The starting design is a 121-residue nanobody (VHH) modelled against a bacterial ryanodine receptor Ryr domain-containing protein. Its CDR1 and CDR2 loops lie along one helix of the target, while CDR3 reaches from that helix across the neighbouring loops. Every structure and binding effect described here is a computational prediction, not a measurement.

Target sequence: MDKEILEKLAERVHIRWMEKRLGEGWTFGPQRSDDEKEHPCLVPYEELTEIEKEYDRATARETLEVLDELGYDLVKRIDDKNR

Starting nanobody sequence: QVQLVESGGGLVQPGGSLRLSCAASGITSPPLLAGWYRQAPGKQRELVARSTSGGGTNYADSVKGRFTISRDNDKSTVYLQMNSLKPEDTAVYYCNIIYWDSSKRRYVDSWGQGTQVTVSS

A model of the two together, with the target as the first chain:
């Protein structure tokens, strides 16, 4: 299993979540508050704790598992040097 | 320290086109969100178009198919191409970005001062 792929997917999951929250008017706060629209995870992925990152990794892992169950393989593209 | 300067507004006849630009200065990384809002006299400010860092877009129903948001990260500029303009599009258009402020350690937003678009026959 390629850990680099999993981490990049997890970061992207986090980025999309942040974009949704920020677009809805949420901001950073040290504790989650629905009334104030504050959330402690509104920071870059690298500043999350490992427990917080694991939520995003779980989502990315489930996505990859569904693709595998459907019979799809991941194939890395090869740059076309001779066209 | 971040400053946004909108340009490209003006007076145009119905059916015409305008391209708004929003140049950002003082920013150190591309914004997570960038968008255009508008406010007509006596109305609340409303979202017109928004672009995500991954190229996703969201448009108000009233402008879908006529307006296109885009970014040029090399120039730190956000654009709104407005085609098939209608009198109902008359408003002040504001640029908004949401970006990471490393000194404050949070995402913050910044707004331009606005540019007038007037569509009149």
């Amino acid at each position: 299993m390629d850990k680099e792929i999993l981490e990049k997917l997890a970061e992207r999951v986090h980025i999309r979540w942040m974009e949704k929250r920020l677009g809805e008017g949420w901001t950073f706060g040290p504790q989650r508050s629905d009334d104030e629209k504050e959330h402690p995870c509104l920071v870059p992925y690298e500043e999350l704790t490992e427990i917080e990152k694991e939520y995003d990794r779980a989502t990315a892992r489930e996505t990859l598992e569904v693709l595998d169950e459907l019979g799809y393989d991941l194939v890395k593209r090869i740059d076309d040097k001779n066209r | 320290q971040v400053q946004l300067v909108e340009s490209g507004g003006g007076l145009v006849q119905p059916g015409g086109s305008l391209r708004l630009s929003c140049a950002a200065s003082g920013i150190t990384s591309p914004p997570l969100l960038a968008g255009w809002y508008r406010q007509a006299p006596g109305k609340q400010r409303e979202l017109v178009a928004r672009s995500t860092s991954g190229g996703g877009t969201n448009y108000a129903d009233s402008v879908k198919g006529r307006f296109t948001i885009s970014r040029d990260n090399d120039k730190s500029t956000v654009y709104l191409q407005m085609n098939s303009l209608k009198p109902e599009d008359t408003a002040v258009y504001y640029c908004n970005i949401i970006y990471w402020d490393s000194s404050k350690r949070r995402y913050v937003d910044s707004w331009g001062q606005g540019t007038q678009v007037t569509v009149s026959s």

Residues are numbered sequentially along each chain, not by an antibody scheme. In CDR1, L32 rests against target M18 and E19, and L33 against target E19 and L22. In CDR2, R50 touches target G23, T52 touches target E19, and S53 hydrogen-bonds to that glutamate through both backbone and side chain. In CDR3, I98 meets target L22, W100 covers target V43, P44 and E47, R106 lies against target F28, and Y107 sits among target M18, L22, L42 and V43. Each design is compared with the parent sequence, the best found up to that point.

Introducing T to D at position 52 is predicted to leave binding about the same. The aspartate contacts target I15 instead of E19, perhaps because like charges repel. Binder S53 loses its hydrogen bonds to target E19, but new contacts may compensate, including a backbone hydrogen bond from binder G54 to target R12. The substitution is not carried forward.

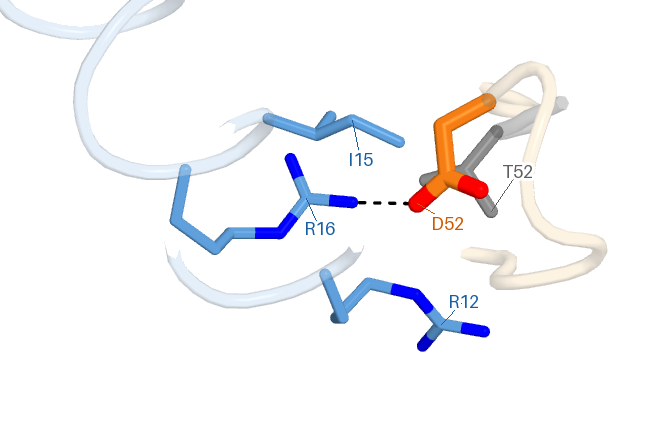
T to D at position 52 near target R12, I15 and R16, with the old binder laid onto the new pose; the old side chain is gray, the new one orange and the target residues blue. Throughout, dashed lines are the polar contacts of just the one model drawn; the text goes by what most predictions agree on, which may be fewer bonds.

For L to F at position 33, the prediction is a setback. The phenylalanine keeps contact with target E19 but not L22, and binder S53 no longer hydrogen-bonds to the glutamate. The ring may fit this part of the helix less well than leucine, despite hydrogen bonds gained elsewhere.

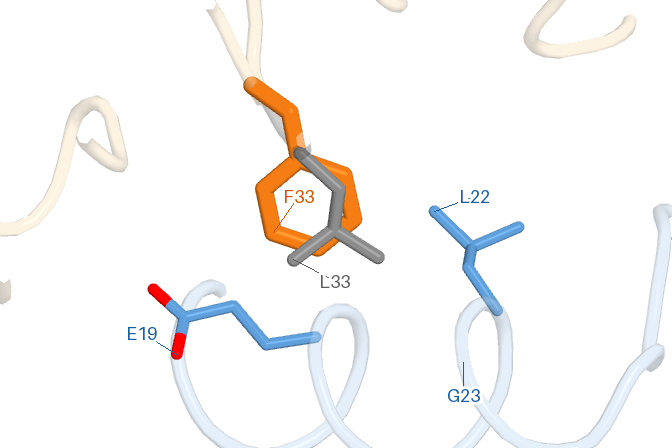
L to F at position 33, beside target E19, L22 and G23.

Changing L to I at position 32 and Y to W at position 107 tightens the predicted hold. The isoleucine adds target L22 to its contacts. The tryptophan stays against target M18 and L22, and exchanges the tyrosine's packing against target L42 and V43 for a hydrogen bond to the L42 backbone. An indole suits such a site, offering a broad nonpolar face and an NH donor. Binder W100 also gains a hydrogen bond to target E47, while binder I98 and R106 lose their contacts. Neither substitution can be credited alone, and both enter the parent sequence.

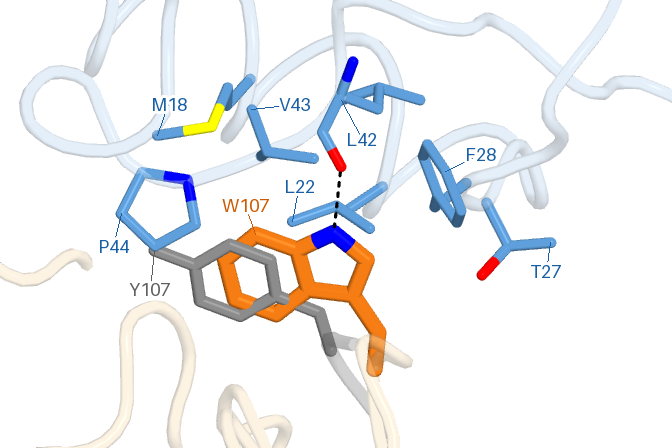
Y to W at position 107, among target M18, L22, L42 and V43.

With W to R at position 100, the binder is expected to fall far short of the parent sequence. The tryptophan lies against target F28, V43, P44 and E47 and hydrogen-bonds to the last of these. Arginine could in principle pair with that glutamate, but this design cannot be placed reliably on the target, suggesting that the aromatic surface matters more than a complementary charge.

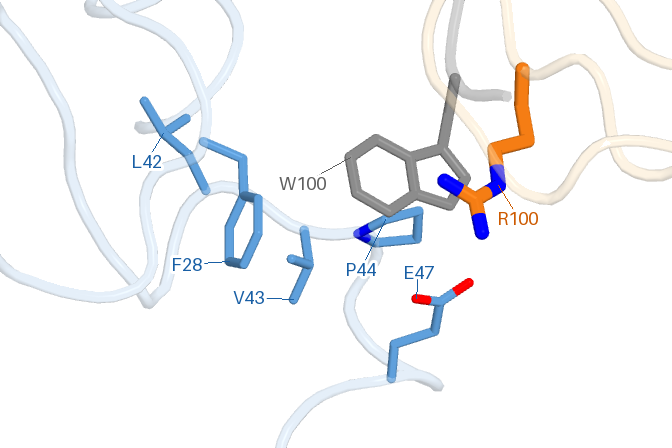
W to R at position 100, laid onto the earlier design's pose near target F28, V43, P44 and E47.

Introducing I to V at position 32 lowers predicted binding. Valine retains target E19 and L22 but no longer reaches M18. Both side chains branch at the beta carbon, so the loss probably reflects valine being one carbon smaller.

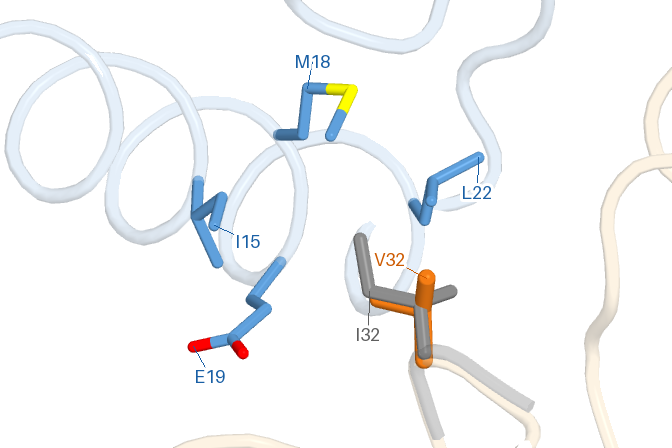
I to V at position 32, beside target M18, E19 and L22.

The computed outcome of L to Y at position 33 is a setback. Tyrosine gives up target L22 to lie against E19 and hydrogen-bond to its backbone. Binder T52 and G54 gain hydrogen bonds to the same glutamate, while the S53 side chain loses its own. The new polar contacts apparently do not repay the lost hydrophobic one.

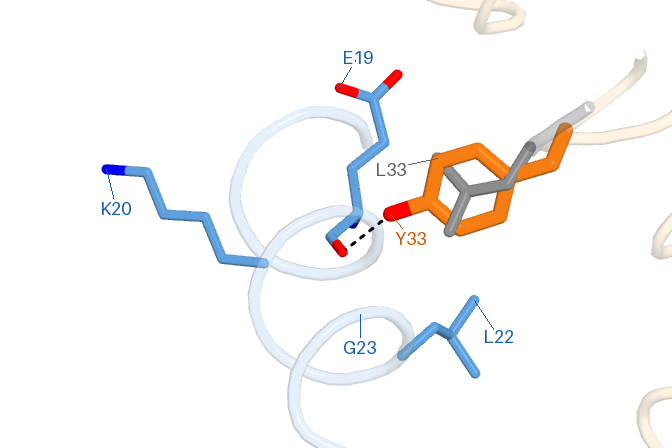
L to Y at position 33, beside target E19, K20, L22 and G23.

Changing R to Y at position 50 and S to Q at position 53 makes the modelled hold much looser. The arginine only grazes target G23, and the tyrosine finds no stable partner. The glutamine reaches target I15 and keeps the backbone hydrogen bond to E19, but lacks the one made by the serine hydroxyl. Binder L33 also leaves target L22. The cost cannot be divided between the two substitutions.

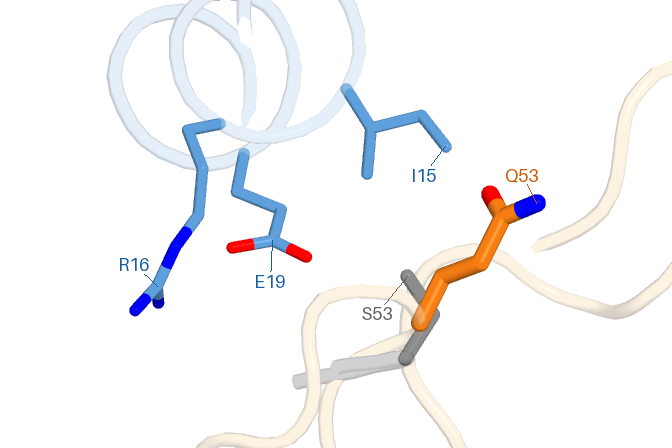
S to Q at position 53, near target I15, R16 and E19.

As long as it carries L to T at position 33 and W to A at position 107, the binder is predicted to underperform the parent sequence by a wide margin. Both original side chains contact target L22, and the tryptophan also engages target M18 and L42. No dependable binding arrangement emerges, plausibly because so much nonpolar surface is removed at once.

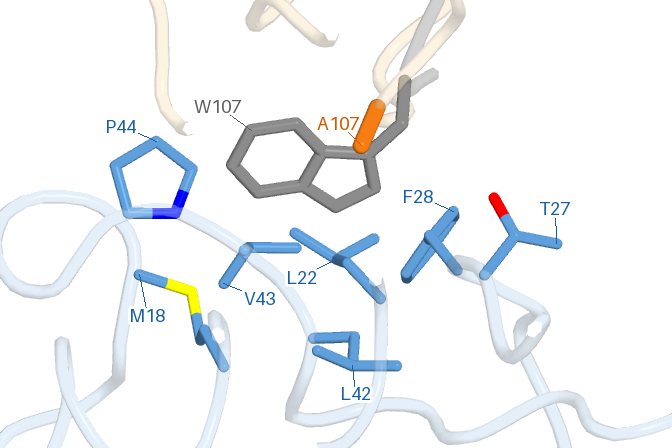
W to A at position 107, laid onto the earlier design's pose among target M18, L22 and L42.

Introducing G to S at position 54 raises predicted binding. Glycine only brushes target R16 and E19, whereas serine packs against R16 and hydrogen-bonds to E19 through both backbone and hydroxyl. A small donor seems to extend the network around this carboxylate without displacing other contacts. The serine joins I32 and W107 in the parent sequence.

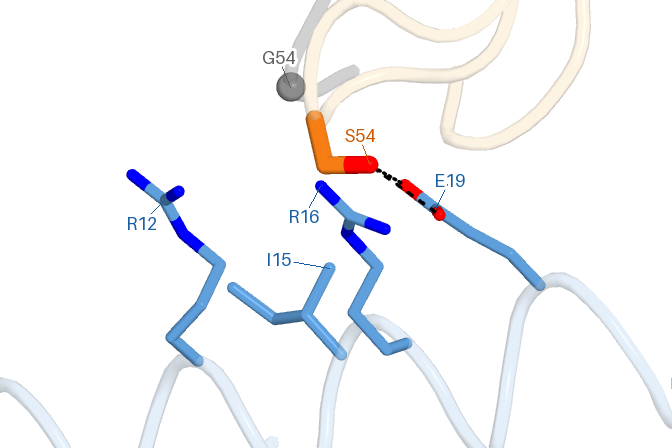
G to S at position 54, near target R12, I15, R16 and E19.

Together, I to T at position 32 and W to I at position 107 amount to a large predicted setback. Both original residues rest on target M18 and L22, and without them the nanobody's position on the target becomes uncertain. Threonine brings a hydroxyl to a largely nonpolar site, and isoleucine has neither the indole's breadth nor its donor, so either could contribute.

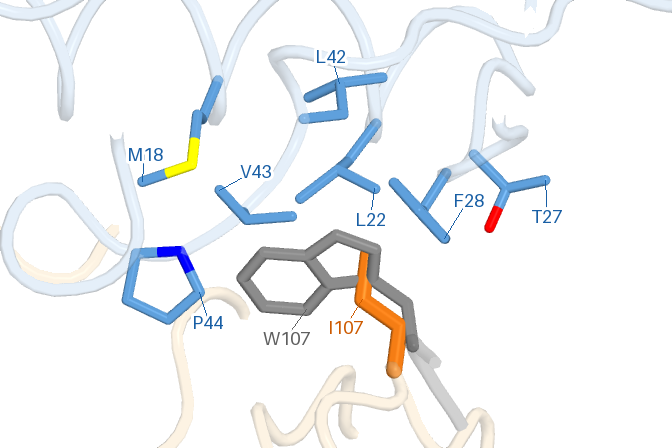
W to I at position 107, laid onto the earlier design's pose among target M18, L22 and L42.

Changing R to L at position 105 loosens the predicted hold. In the parent sequence, this CDR3 arginine forms a salt bridge with target E47. Leucine has no charge and makes only glancing contact with target F28 and E47, so it appears to offer little in exchange for the ion pair.

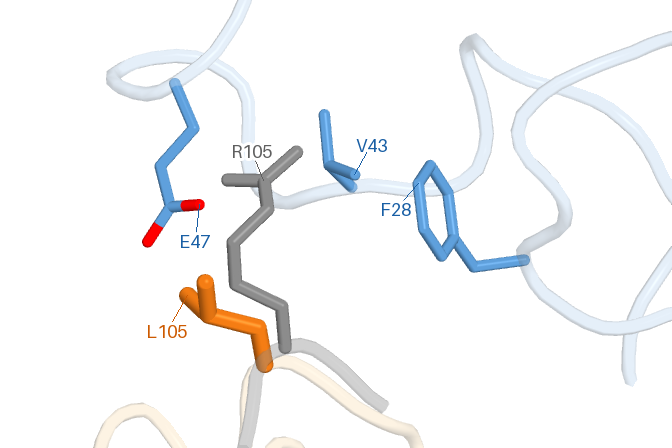
R to L at position 105, near target F28, V43 and E47.

With W to S at position 107, the binder is expected to trail far behind the parent sequence. The packing against target M18 and L22 and the hydrogen bond to the L42 backbone give way to a complex with no well-defined arrangement. Serine is presumably too short and polar to span the site. Since nothing else is altered, this design isolates the importance of the tryptophan.

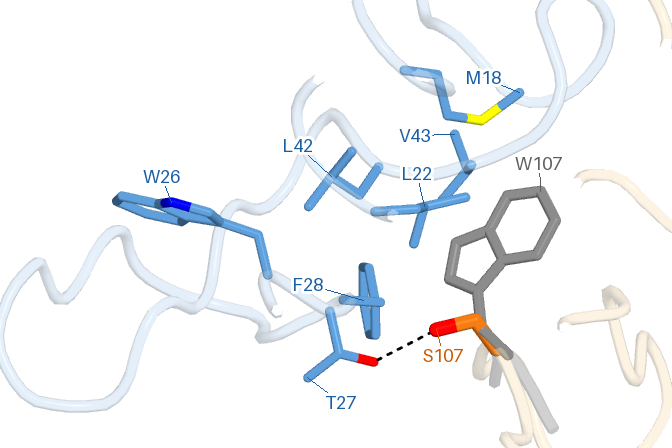
W to S at position 107, among target M18, L22, F28 and L42.

Introducing I to L at position 32 and W to Y at position 107 lowers predicted binding. This restores both starting residues while retaining binder S54. The leucine loses target L22, and the tyrosine spreads over target L42, V43 and P44 but lacks the backbone hydrogen bond. Binder W100 also parts from target E47. The advantage of the isoleucine and tryptophan pair thus persists, even though tyrosine touches more of the target's residues.

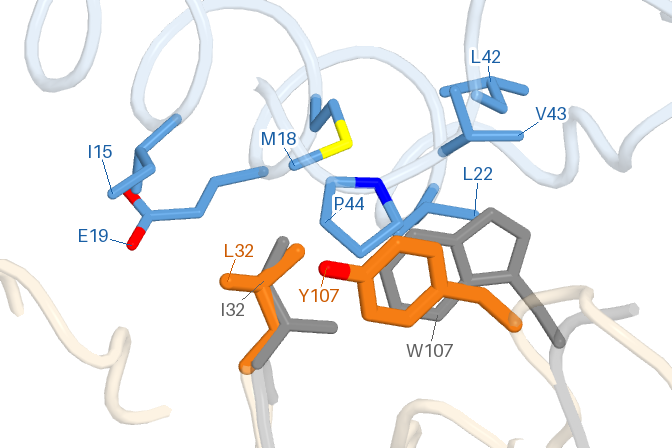
W to Y at position 107 and I to L at position 32, near target M18, E19, L22, L42 and V43.

For L to V at position 33, the computed result is a setback. Leucine rests on target L22, whereas the shorter valine makes no lasting contact, and new packing of binder W100 and R105 against target F28 does not compensate. Like phenylalanine and tyrosine here, valine loses target L22, which suggests that both length and shape matter.

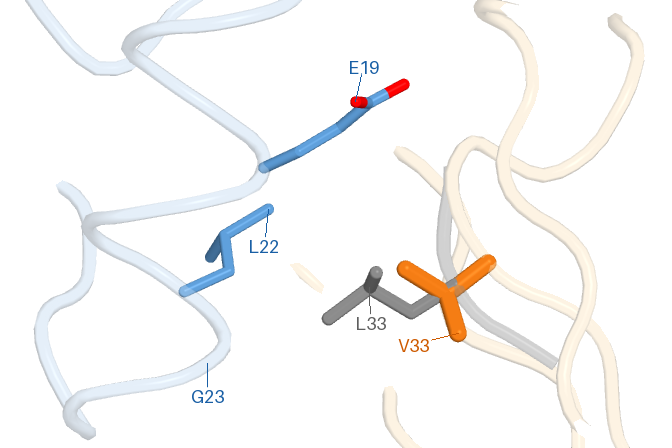
L to V at position 33, beside target E19, L22 and G23.

Changing R to N at position 50 and W to L at position 107 greatly loosens the modelled hold, leaving no trustworthy placement on the target. The arginine has only a marginal contact with target G23 to lose, while the tryptophan links target M18 and L22 to the L42 backbone. Leucine is hydrophobic, but its side chain cannot donate that hydrogen bond. This would fit the other replacements of the tryptophan, although the asparagine may add to the cost.

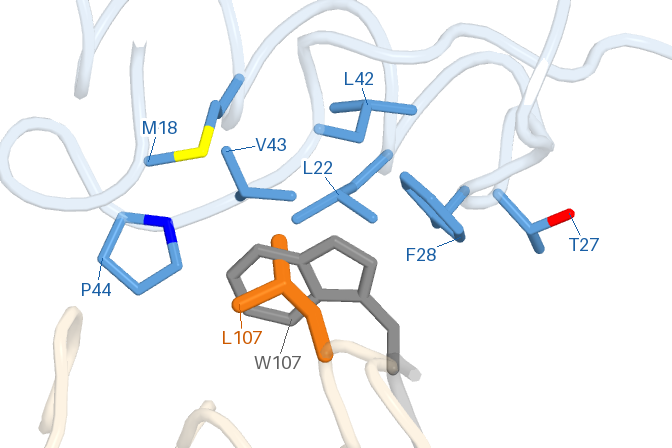
W to L at position 107, among target M18, L22, L42 and V43.

As long as it includes I to L at position 32 and R to S at position 50, the binder is predicted to fall well below the parent sequence. Here leucine keeps target M18, E19 and L22, and serine gives up only the arginine's faint contact with target G23. The contacts do not explain so large a loss. Binder R50 may have a structural or electrostatic role, but this pair does not isolate it.

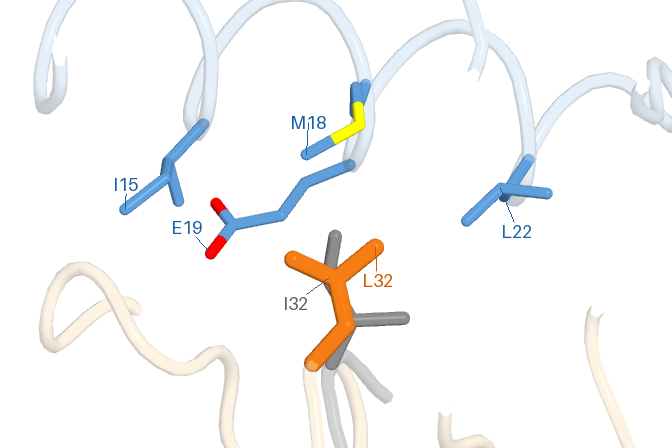
I to L at position 32, beside target I15, M18, E19 and L22.

Introducing S to E at position 54 reduces predicted binding. The glutamate contacts target R12 and I15 and forms a salt bridge with R12, but abandons the serine's contacts with target R16 and E19. Binder S53 also loses its backbone hydrogen bond to target E19. An acid is probably a poor neighbour for that carboxylate, and the new ion pair seems worth less than the network it disturbs.

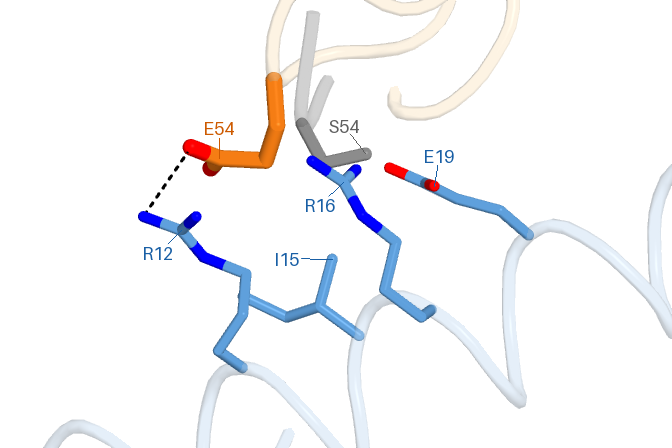
S to E at position 54, near target R12, I15, R16 and E19.

The predicted outcome of W to M at position 107 is a large setback. Methionine retains target L22 but loses M18 and the hydrogen bond to the L42 backbone. Elsewhere, binder I32 leaves target M18, and binder W100 loses its hydrogen bond to target E47. A flexible hydrophobic chain apparently cannot replace the rigid indole, which may also help to position its neighbours.

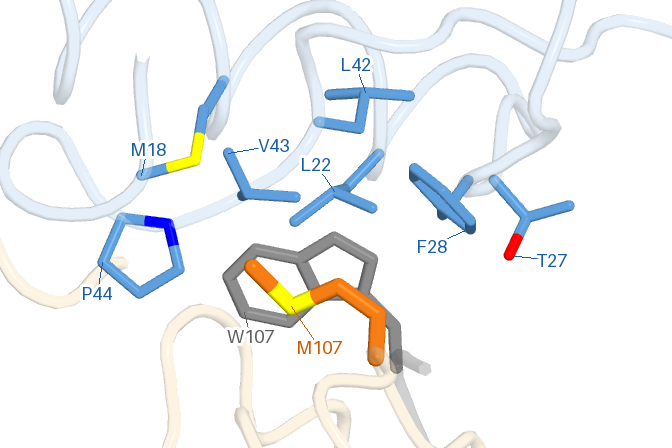
W to M at position 107, among target M18, L22, L42 and V43.

Changing I to L at position 32 and S to A at position 53 weakens the computed hold. Leucine meets the same target residues as isoleucine, while alanine keeps the backbone hydrogen bond to target E19 but has no hydroxyl to supply the side-chain one. That missing bond is a plausible cause, although a subtler difference in fit at position 32 cannot be excluded.

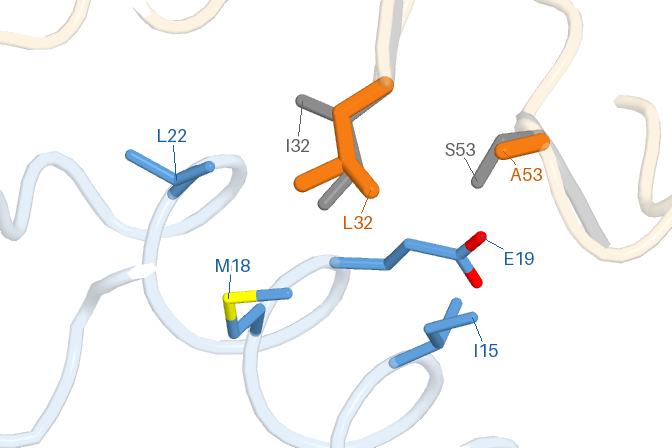
I to L at position 32 and S to A at position 53, near target I15, M18, E19 and L22.

The best design overall carries L to I at position 32, G to S at position 54 and Y to W at position 107. It is predicted to bind far better than the starting design, and its interface is modelled with confidence.

Final nanobody sequence: QVQLVESGGGLVQPGGSLRLSCAASGITSPPILAGWYRQAPGKQRELVARSTSSGGTNYADSVKGRFTISRDNDKSTVYLQMNSLKPEDTAVYYCNIIYWDSSKRRWVDSWGQGTQVTVSS

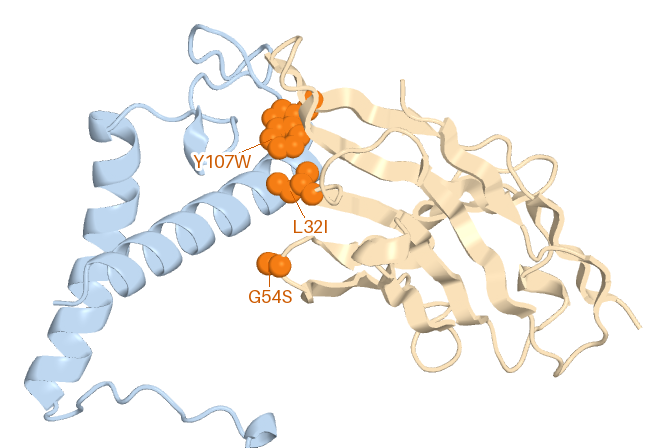
The whole final complex, with the target pale blue, the binder pale orange and the side chains that differ from the start as orange spheres.

The predictions favor a binder that covers target M18 and L22 with closely fitted nonpolar side chains: isoleucine at position 32, leucine at 33 and, above all, tryptophan at 107, which also hydrogen-bonds to the target L42 backbone. Around target E19 they favor small hydroxyl-bearing residues, with serines at positions 53 and 54 and threonine at 52, although aspartate is tolerated at 52 in the starting design. Toward target V43, P44 and E47, they favor tryptophan at position 100 for packing and hydrogen bonding, and arginine at 105 for a salt bridge. They disfavor replacing either tryptophan with a nonaromatic residue, shortening the side chain at 32 or 33, placing a ring at 33 or putting an acid at 54. Binder R50 is also worth retaining, since every design that replaces it is predicted to bind far worse, though always alongside another substitution.